# A two-helix minibinder against APOPT family protein CG14806

The starting design was a 64-residue minibinder that laid two helices against a largely helical surface of the mitochondrial APOPT family protein CG14806 from Calyptratae. All structures and binding effects described here were computed, and none was measured.

Target sequence, possibly a single domain of the protein: MFLMRNGTFRSKNLLRLYSIKEAQKVESYNEKPNPELIKQDYIGPPDKDSNIRPYVRCIPDNETPLAQILRLKRIEVETWNQNFWSKHNKRFYEEKEDFMKLHHQAGSTDISADEMSVFYKHFLDKNRKLHALYNLSCVPVFDD

Starting binder: NEEEEERKKQKKKQFEEMYFMVNAVANRMLKERGADDDNPEEFLIEIAYLIFFFFFFFFFQFLN

The predicted pose of the binder on its target:
Amino acid sequence: MFLMRNGTFRSKNLLRLYSIKEAQKVESYNEKPNPELIKQDYIGPPDKDSNIRPYVRCIPDNETPLAQILRLKRIEVETWNQNFWSKHNKRFYEEKEDFMKLHHQAGSTDISADEMSVFYKHFLDKNRKLHALYNLSCVPVFDD
Amino acid sequence: NEEEEERKKQKKKQFEEMYFMVNAVANRMLKERGADDDNPEEFLIEIAYLIFFFFFFFFFQFLN
Repeated sequence: MFLMRNGTFRSKNLLRLYSIKEAQKVESYNEKPNPELIKQDYIGPPDKDSNIRPYVRCIPDNETPLAQILRLKRIEVETWNQNFWSKHNKRFYEEKEDFMKLHHQAGSTDISADEMSVFYKHFLDKNRKLHALYNLSCVPVFDD
Repeated sequence: NEEEEERKKQKKKQFEEMYFMVNAVANRMLKERGADDDNPEEFLIEIAYLIFFFFFFFFFQFLN
């Protein structure tokens, strides 16, 4: 079985996915540009809460009504996604900090991978339904 | 430039944290599975769930 090589799961395949990039036609920004003044789409740095890079979508000249509907829907979905991960990330780190405080009160200053895996796996297990609903909500958006 | 260096440092830290978490969870899944578990399809589904969530959770910028 691929995932059981050497009796320990290796995360190399996850790192490979992280390094894959499609060619991007979008310029980067450090300070958010005004969407009414730009001639192309821009992408910003990862948001501090969501870890998702926000887009600023330009408004094309002579945009058709259909194109406008699609652009606004894309912005709506992007905003929804930013909000979802902002809230979920905050919950993750708050619960992680609470878990680590309990470990510190037990007199340990270092938390092993095995001890932290209890927290990580529990978090995944209890949020399984939420993650499944998120996946279902995203499918129609990506079927443009 | 100083903001770019800070962003690189934070991104490296997030990557190292993700790497730590993925390995920790995967090893716990192997440990809880035990030697007499012969349902590899269920284990693969659990690993796919792990990969999907933590890549979205920590690397959503990768998709953008």

Binder helix 1 ran along the target from Ala113 to Lys121 and formed salt bridges with its Lys96, Asp114 and Lys121. Helix 2, rich in phenylalanine, covered target Trp85, Phe92, Leu124 and His131, and ended beside the target loop around Asn51. Each trial mutated the best binder so far, called the reference, and was compared with it.

## The end of helix 2 and the helix 1 salt bridge

In the first trial, asparagine in place of Phe62 was computed to be neutral. The phenylalanine had no lasting target contact, and the asparagine only grazed target Pro46, Asn51 and Arg53. Binder Gln61 traded its hydrogen bond to target Asn51 for packing on Trp85. The starting design remained the reference.

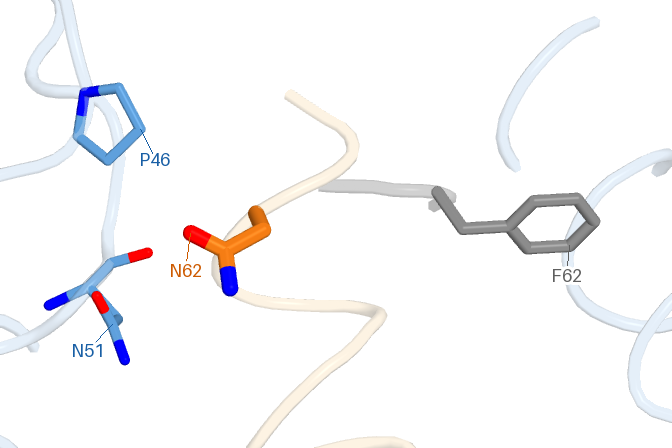
Asparagine in place of Phe62 near target Pro46 and Asn51, with the old binder overlaid on the new pose, the old side chain gray, the new one orange and target residues blue. Only one of the repeated predictions is pictured each time, with dashes for its possible hydrogen bonds; the text goes by what most predictions agree on, which may be fewer bonds.

Aspartate in place of Glu17, with leucine in place of both Tyr49 and Gln61, was computed to be strongly unfavorable. The variant could not be placed with confidence. Glu17 had paired with target Lys96, Tyr49 had hydrogen-bonded to target His131 and the Leu124 backbone, and Gln61 to target Asn51. Leucine side chains cannot make such bonds, and aspartate has a shorter reach, so any of the changes could have mattered.

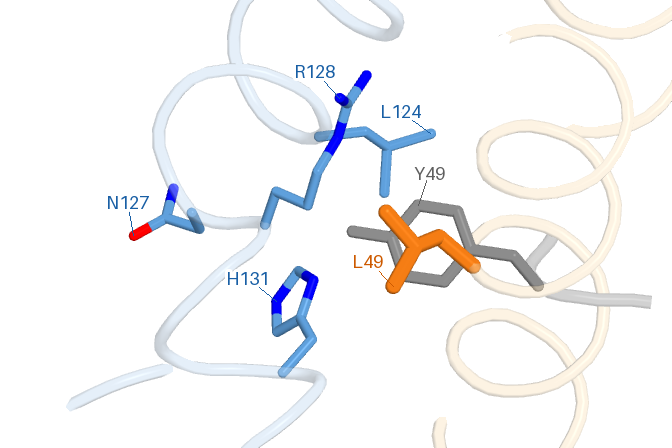
Leucine in place of Tyr49, with target Leu124, Asn127, Arg128 and His131.

Putting arginine in place of both Glu17 and Phe57 was computed to be unfavorable, and left the binding mode uncertain. Plausibly, the first arginine repelled target Lys96, while the second brought charge to where Phe57 had rested on target Trp85, Asn89 and Phe92.

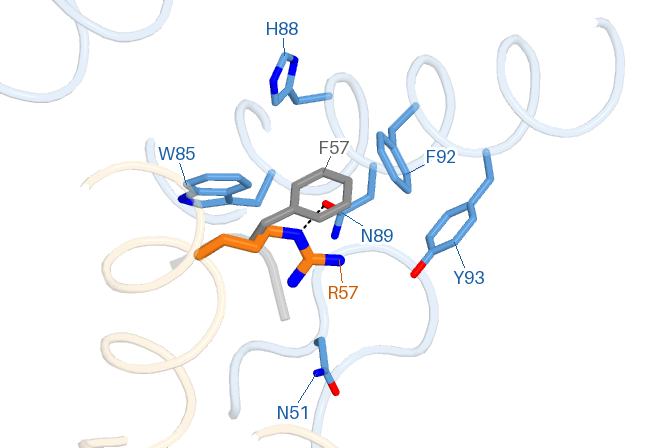
Arginine in place of Phe57, with target Trp85, Asn89, Phe92 and their neighbors.

Arginine in place of Glu17, now with valine in place of Leu44, was computed to be very unfavorable. No reliable complex emerged. Leu44 had made no regular target contact, which cast suspicion on the charge reversal, although valine also suits helices less well than leucine.

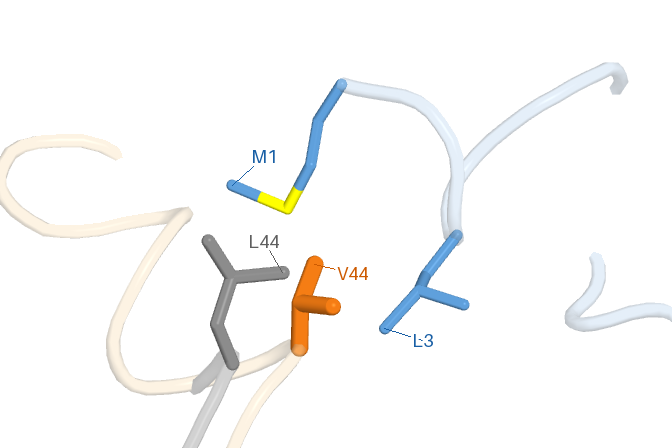
Valine in place of Leu44, overlaid on the earlier pose, with target Met1 and Leu3.

## The aromatic face of helix 2 and its surroundings

The next trial combined glutamine in place of Tyr49 with alanine in place of Phe53 and was computed to be unfavorable. Its placement was unresolved. The two rings had shared target Leu124 and His131, with Phe53 also reaching Trp85, His88 and Phe123, so removing both probably left this patch poorly covered.

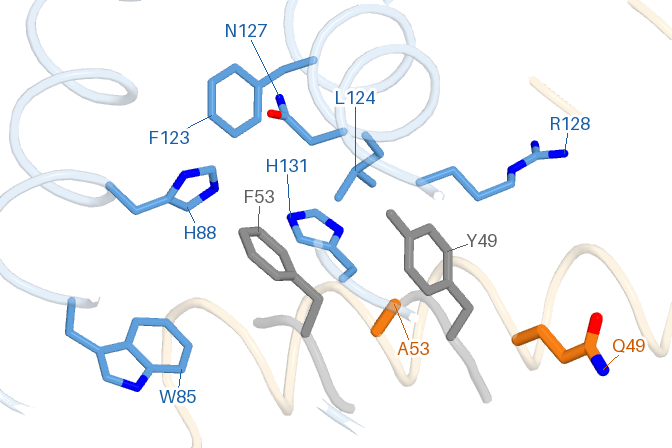
Glutamine in place of Tyr49 and alanine in place of Phe53, with target residues including Trp85, Leu124 and His131.

Tryptophan in place of Asn27 and tyrosine in place of Asn64 were together computed to be unfavorable, without a trustworthy model of the complex. Asn27 had not held any target contact, while Asn64 had leaned on target Arg53. These contacts did not explain the result.

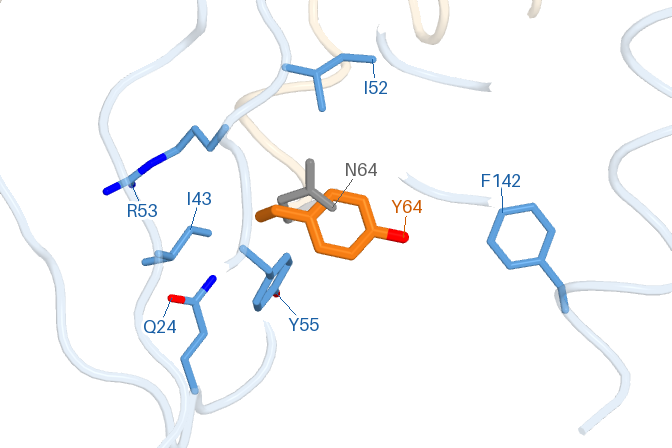
Tyrosine in place of Asn64, overlaid on the earlier pose, near target Ile43, Arg53 and Tyr55.

A variant with glutamine in place of Glu17, asparagine in place of Phe43 and histidine in place of Phe59 was computed to be strongly unfavorable. It could not be positioned reliably. Only Glu17 had consistently touched the target, and glutamine cannot form its salt bridge, though losing the phenylalanines might have affected the binder's own fold.

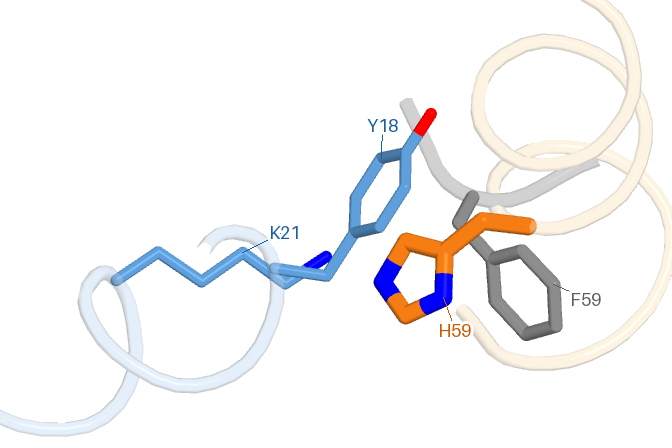
Histidine in place of Phe59, with target Tyr18 and Lys21.

With serine in place of Glu17 and asparagine in place of Phe58, the change was computed to be unfavorable and the pose was doubtful. Phe58 had only brushed target Tyr93. The setbacks involving Glu17 suggested that target Lys96 needed a long acidic partner, but no trial changed that position alone.

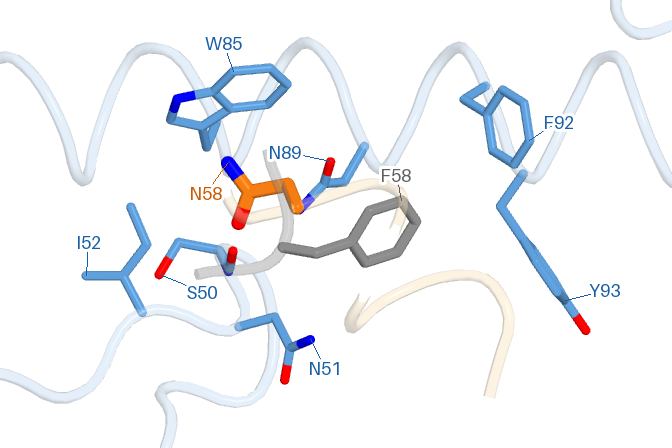
Asparagine in place of Phe58, with target Asn51, Phe92, Tyr93 and nearby residues.

Leucine in place of Lys11 together with methionine in place of Phe57 was computed to be favorable, and this variant became the reference. Position 11 had no stable target contact either way. Met57 kept target Asn89 and Phe92, exchanged Trp85 for Tyr93, and hydrogen-bonded through its backbone to Asn51. The binder shifted, and its Glu17 gained a hydrogen bond to target Tyr93, Phe54 reached Phe92 and Phe60 reached Trp85, while Gln61 lost its bond to Asn51. A flexible, uncharged side chain may have eased this reseating, although the mutations were not separated.

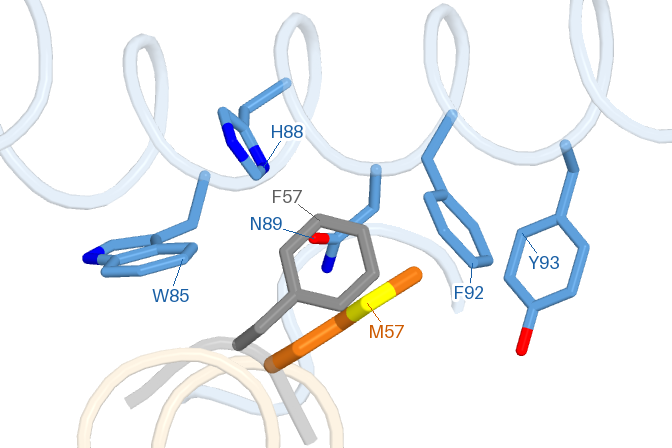
Methionine in place of Phe57, with target Trp85, His88, Asn89, Phe92 and Tyr93.

## The central contacts of both helices

Introducing methionine in place of Phe20 and glutamate in place of Ala24 was computed to be highly unfavorable, leaving no dependable binding mode. Both original residues had packed against target Ala113 and Tyr120, and Ala24 also against Ser117. A larger, charged residue may not have fitted there, particularly near target Asp114, but the lost ring could also have contributed.

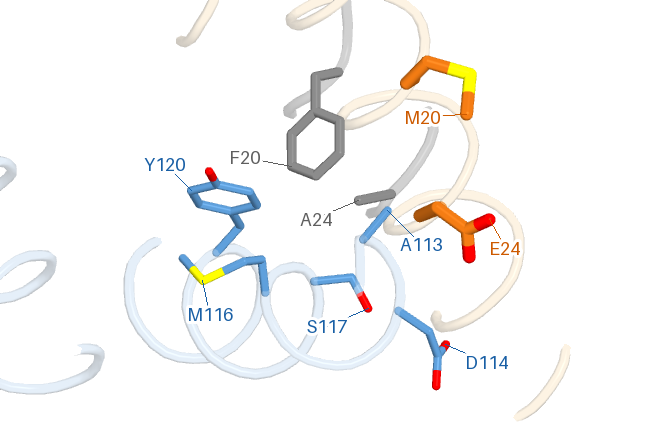
Methionine in place of Phe20 and glutamate in place of Ala24, with target Ala113, Asp114, Met116, Ser117 and Tyr120.

Lysine in place of Glu6, paired with isoleucine in place of Phe53, was computed to be favorable, and both were carried forward. Position 6 had no persistent target partner before or after. Ile53 kept target Leu124 and His131 but gave up Trp85, His88 and Phe123, suggesting that a compact hydrophobic side chain sufficed. Binder Phe56 gained target Tyr134 and the Met57 backbone bonded to Asn89, while Phe54 left Phe92.

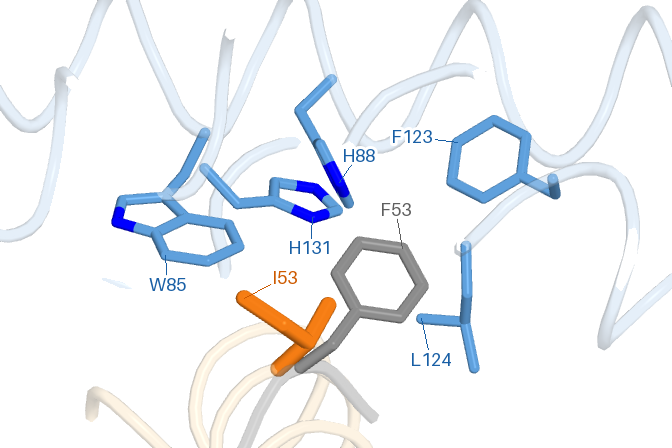
Isoleucine in place of Phe53, with target Trp85, His88, Phe123, Leu124 and His131.

The trial with glutamine in place of both Val25 and Glu41 was computed to be strongly unfavorable and yielded no convincing complex. Val25 had packed on target Tyr120, whereas Glu41 had no regular partner. A longer, polar side chain may have sat poorly against that ring.

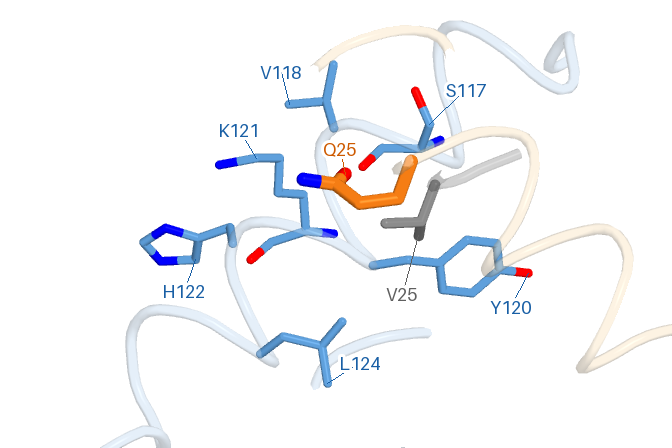
Glutamine in place of Val25, overlaid on the earlier pose, near target Ser117, Tyr120 and Lys121.

Leucine in place of Phe54 and valine in place of Phe62 were computed to be unfavorable as a pair. Leu54 lost the ring's contact with target Leu124, and position 62 remained unengaged. Binder Leu50 picked up Leu124, but Met57 moved from target Tyr93 toward Trp85 and His88, and Glu32 lost its salt bridge to Lys121. The smaller side chain at 54 may have let the packing slip.

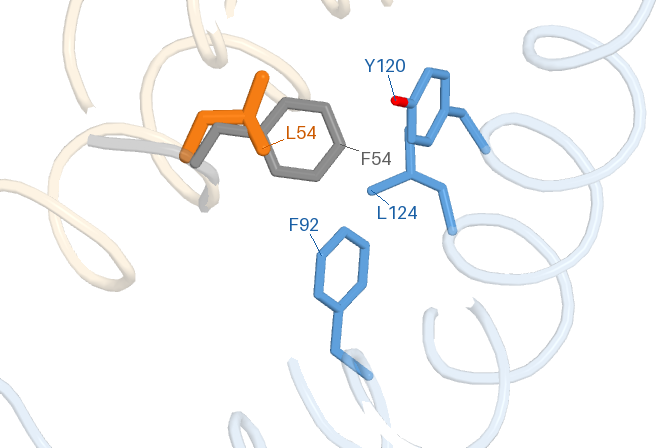
Leucine in place of Phe54, with target Phe92, Tyr120 and Leu124.

Combining leucine in place of Tyr49, glutamate in place of Met57 and valine in place of Phe60 was computed to be very unfavorable. The binder's position could not be established. The set removed the tyrosine's hydrogen bonds and shortened the side chain that had covered target Ile52 and Trp85. Like the earlier arginine, Glu57 also brought charge toward target Phe92, another possible cause.

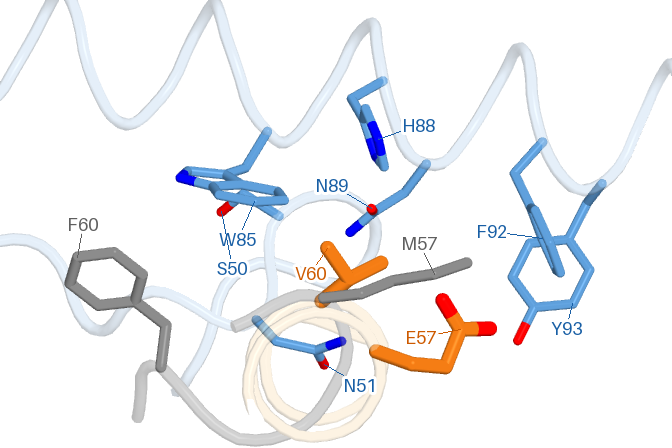
Glutamate in place of Met57 and valine in place of Phe60, overlaid on the earlier pose, near target Trp85, Phe92 and Tyr93.

For alanine in place of Met21 with tyrosine in place of Ile53, the effect was computed to be strongly unfavorable. Ala21 kept target Tyr120 but no longer reached Phe92. Tyr53 retained target Leu124 and His131 and added packing and a hydrogen bond with His88, while the binder lost its Glu32 salt bridge to Lys121 and its Met57 backbone bond to Asn89. A gap at 21 or a poorer fit at 53 could have outweighed the new bond.

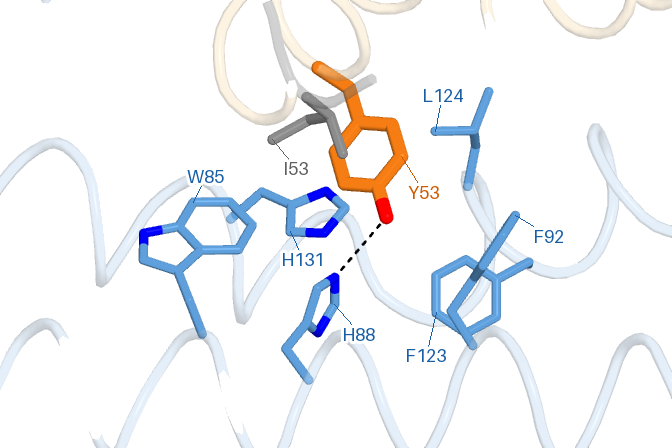
Tyrosine in place of Ile53, with target His88, Leu124, His131 and their neighbors.

## The C terminus and the interface rim

Glutamine in place of Asn64, on its own, was computed to be favorable and entered the reference. Asn64 had by then touched target Tyr55 and bonded through its backbone to target Lys21. Gln64 gave these up, kept the hydrogen bond to the target Arg53 backbone, and packed on Ile43 and Arg53. Its extra methylene probably let it lie better along the loop.

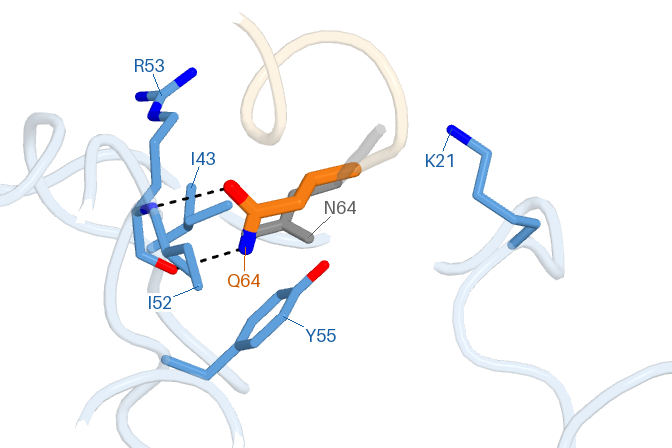
Glutamine in place of Asn64, with target Lys21, Ile43, Ile52, Arg53 and Tyr55.

Tyrosine in place of both Phe20 and Glu46, with glutamine in place of Phe56, was computed to be favorable, and all three were kept. Tyr20 stayed on target Ala113 and Tyr120, lost Met116, and hydrogen-bonded to the Ala113 backbone. Tyr46 gave up a salt bridge with target Arg128 to pack on Lys121, Leu124 and Asp125, hydrogen-bonding to that aspartate, which the glutamate may have repelled. Gln56 kept target Trp85 and traded Tyr134 for a hydrogen bond to Asn135. Each combined packing with polar bonding, though none could be credited individually.

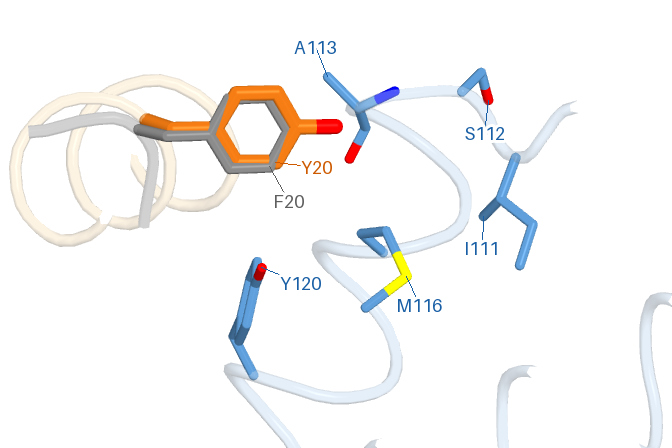
Tyrosine in place of Phe20, with target Ile111, Ser112, Ala113, Met116 and Tyr120.

Glutamate in place of Arg28 plus methionine in place of Phe60 was computed to make little difference, and the reference stood. Met60 preserved the packing on target Ile52 and Trp85. Glu28 lost the arginine's bonds to target Asp114 and Ser117 and put like charges close together. Binder Arg7 and Val25 gained packing while other residues lost some, so the tolerance was not clearly explained.

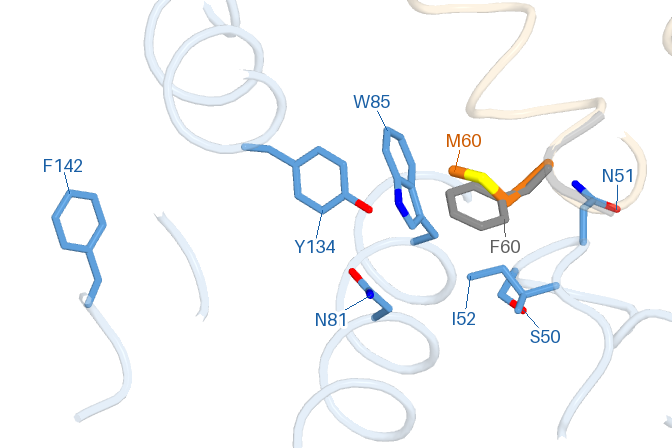
Methionine in place of Phe60, with target Ile52, Trp85 and surrounding residues.

Tyrosine in place of Phe58 with leucine in place of Phe60 was computed to be neutral, and neither was retained. Tyr58 turned a glancing contact with target Tyr93 into packing and a hydrogen bond, while Leu60 still covered Ile52 and Trp85. Binder Gln61 lost a backbone bond to target Asn51, possibly offsetting the gain.

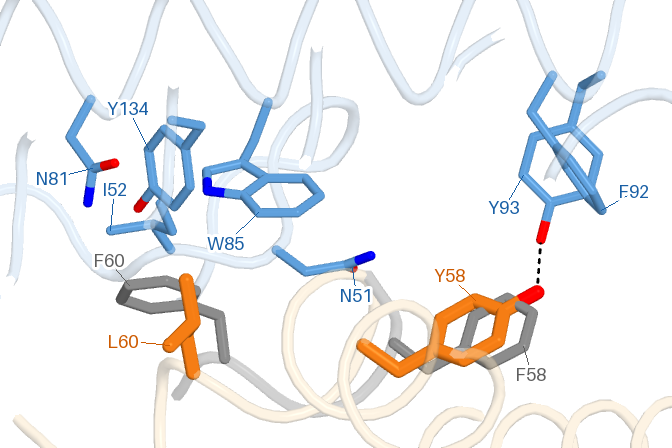
Tyrosine in place of Phe58 and leucine in place of Phe60, near target Ile52, Trp85 and Tyr93.

## What the target wants

The best design carried Lys6, Leu11, Tyr20, Tyr46, Ile53, Gln56, Met57 and Gln64. It had a confidently modelled interface and was predicted to bind far better than the start.

Final binder: NEEEEKRKKQLKKQFEEMYYMVNAVANRMLKERGADDDNPEEFLIYIAYLIFIFFQMFFFQFLQ

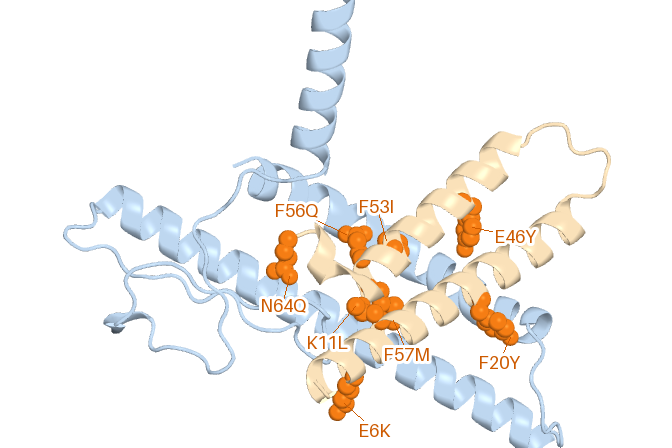
The final complex, with the target pale blue, the binder pale orange and side chains differing from the start as orange spheres.

Since most mutations came in groups, these preferences were largely inferred. On helix 1, the predictions favored glutamate at 17 facing target Lys96, tyrosine at 20 and a small residue at 24 against target Ala113, and hydrophobic residues at 21 and 25 near target Tyr120. The Arg28 salt bridge appeared dispensable.

On helix 2, they favored tyrosines at 46 and 49, isoleucine at 53 and phenylalanine at 54 around target Leu124, with methionine at 57 against target Phe92 and Tyr93. Position 60 accepted phenylalanine, methionine or leucine over target Ile52 and Trp85. Glutamines at 56 and 64 suited target Asn135 and Arg53, respectively. The changes to avoid, by these predictions, were replacing Glu17 or Tyr49, placing charge at 24 or 57, and shrinking the side chains at 21 or 54.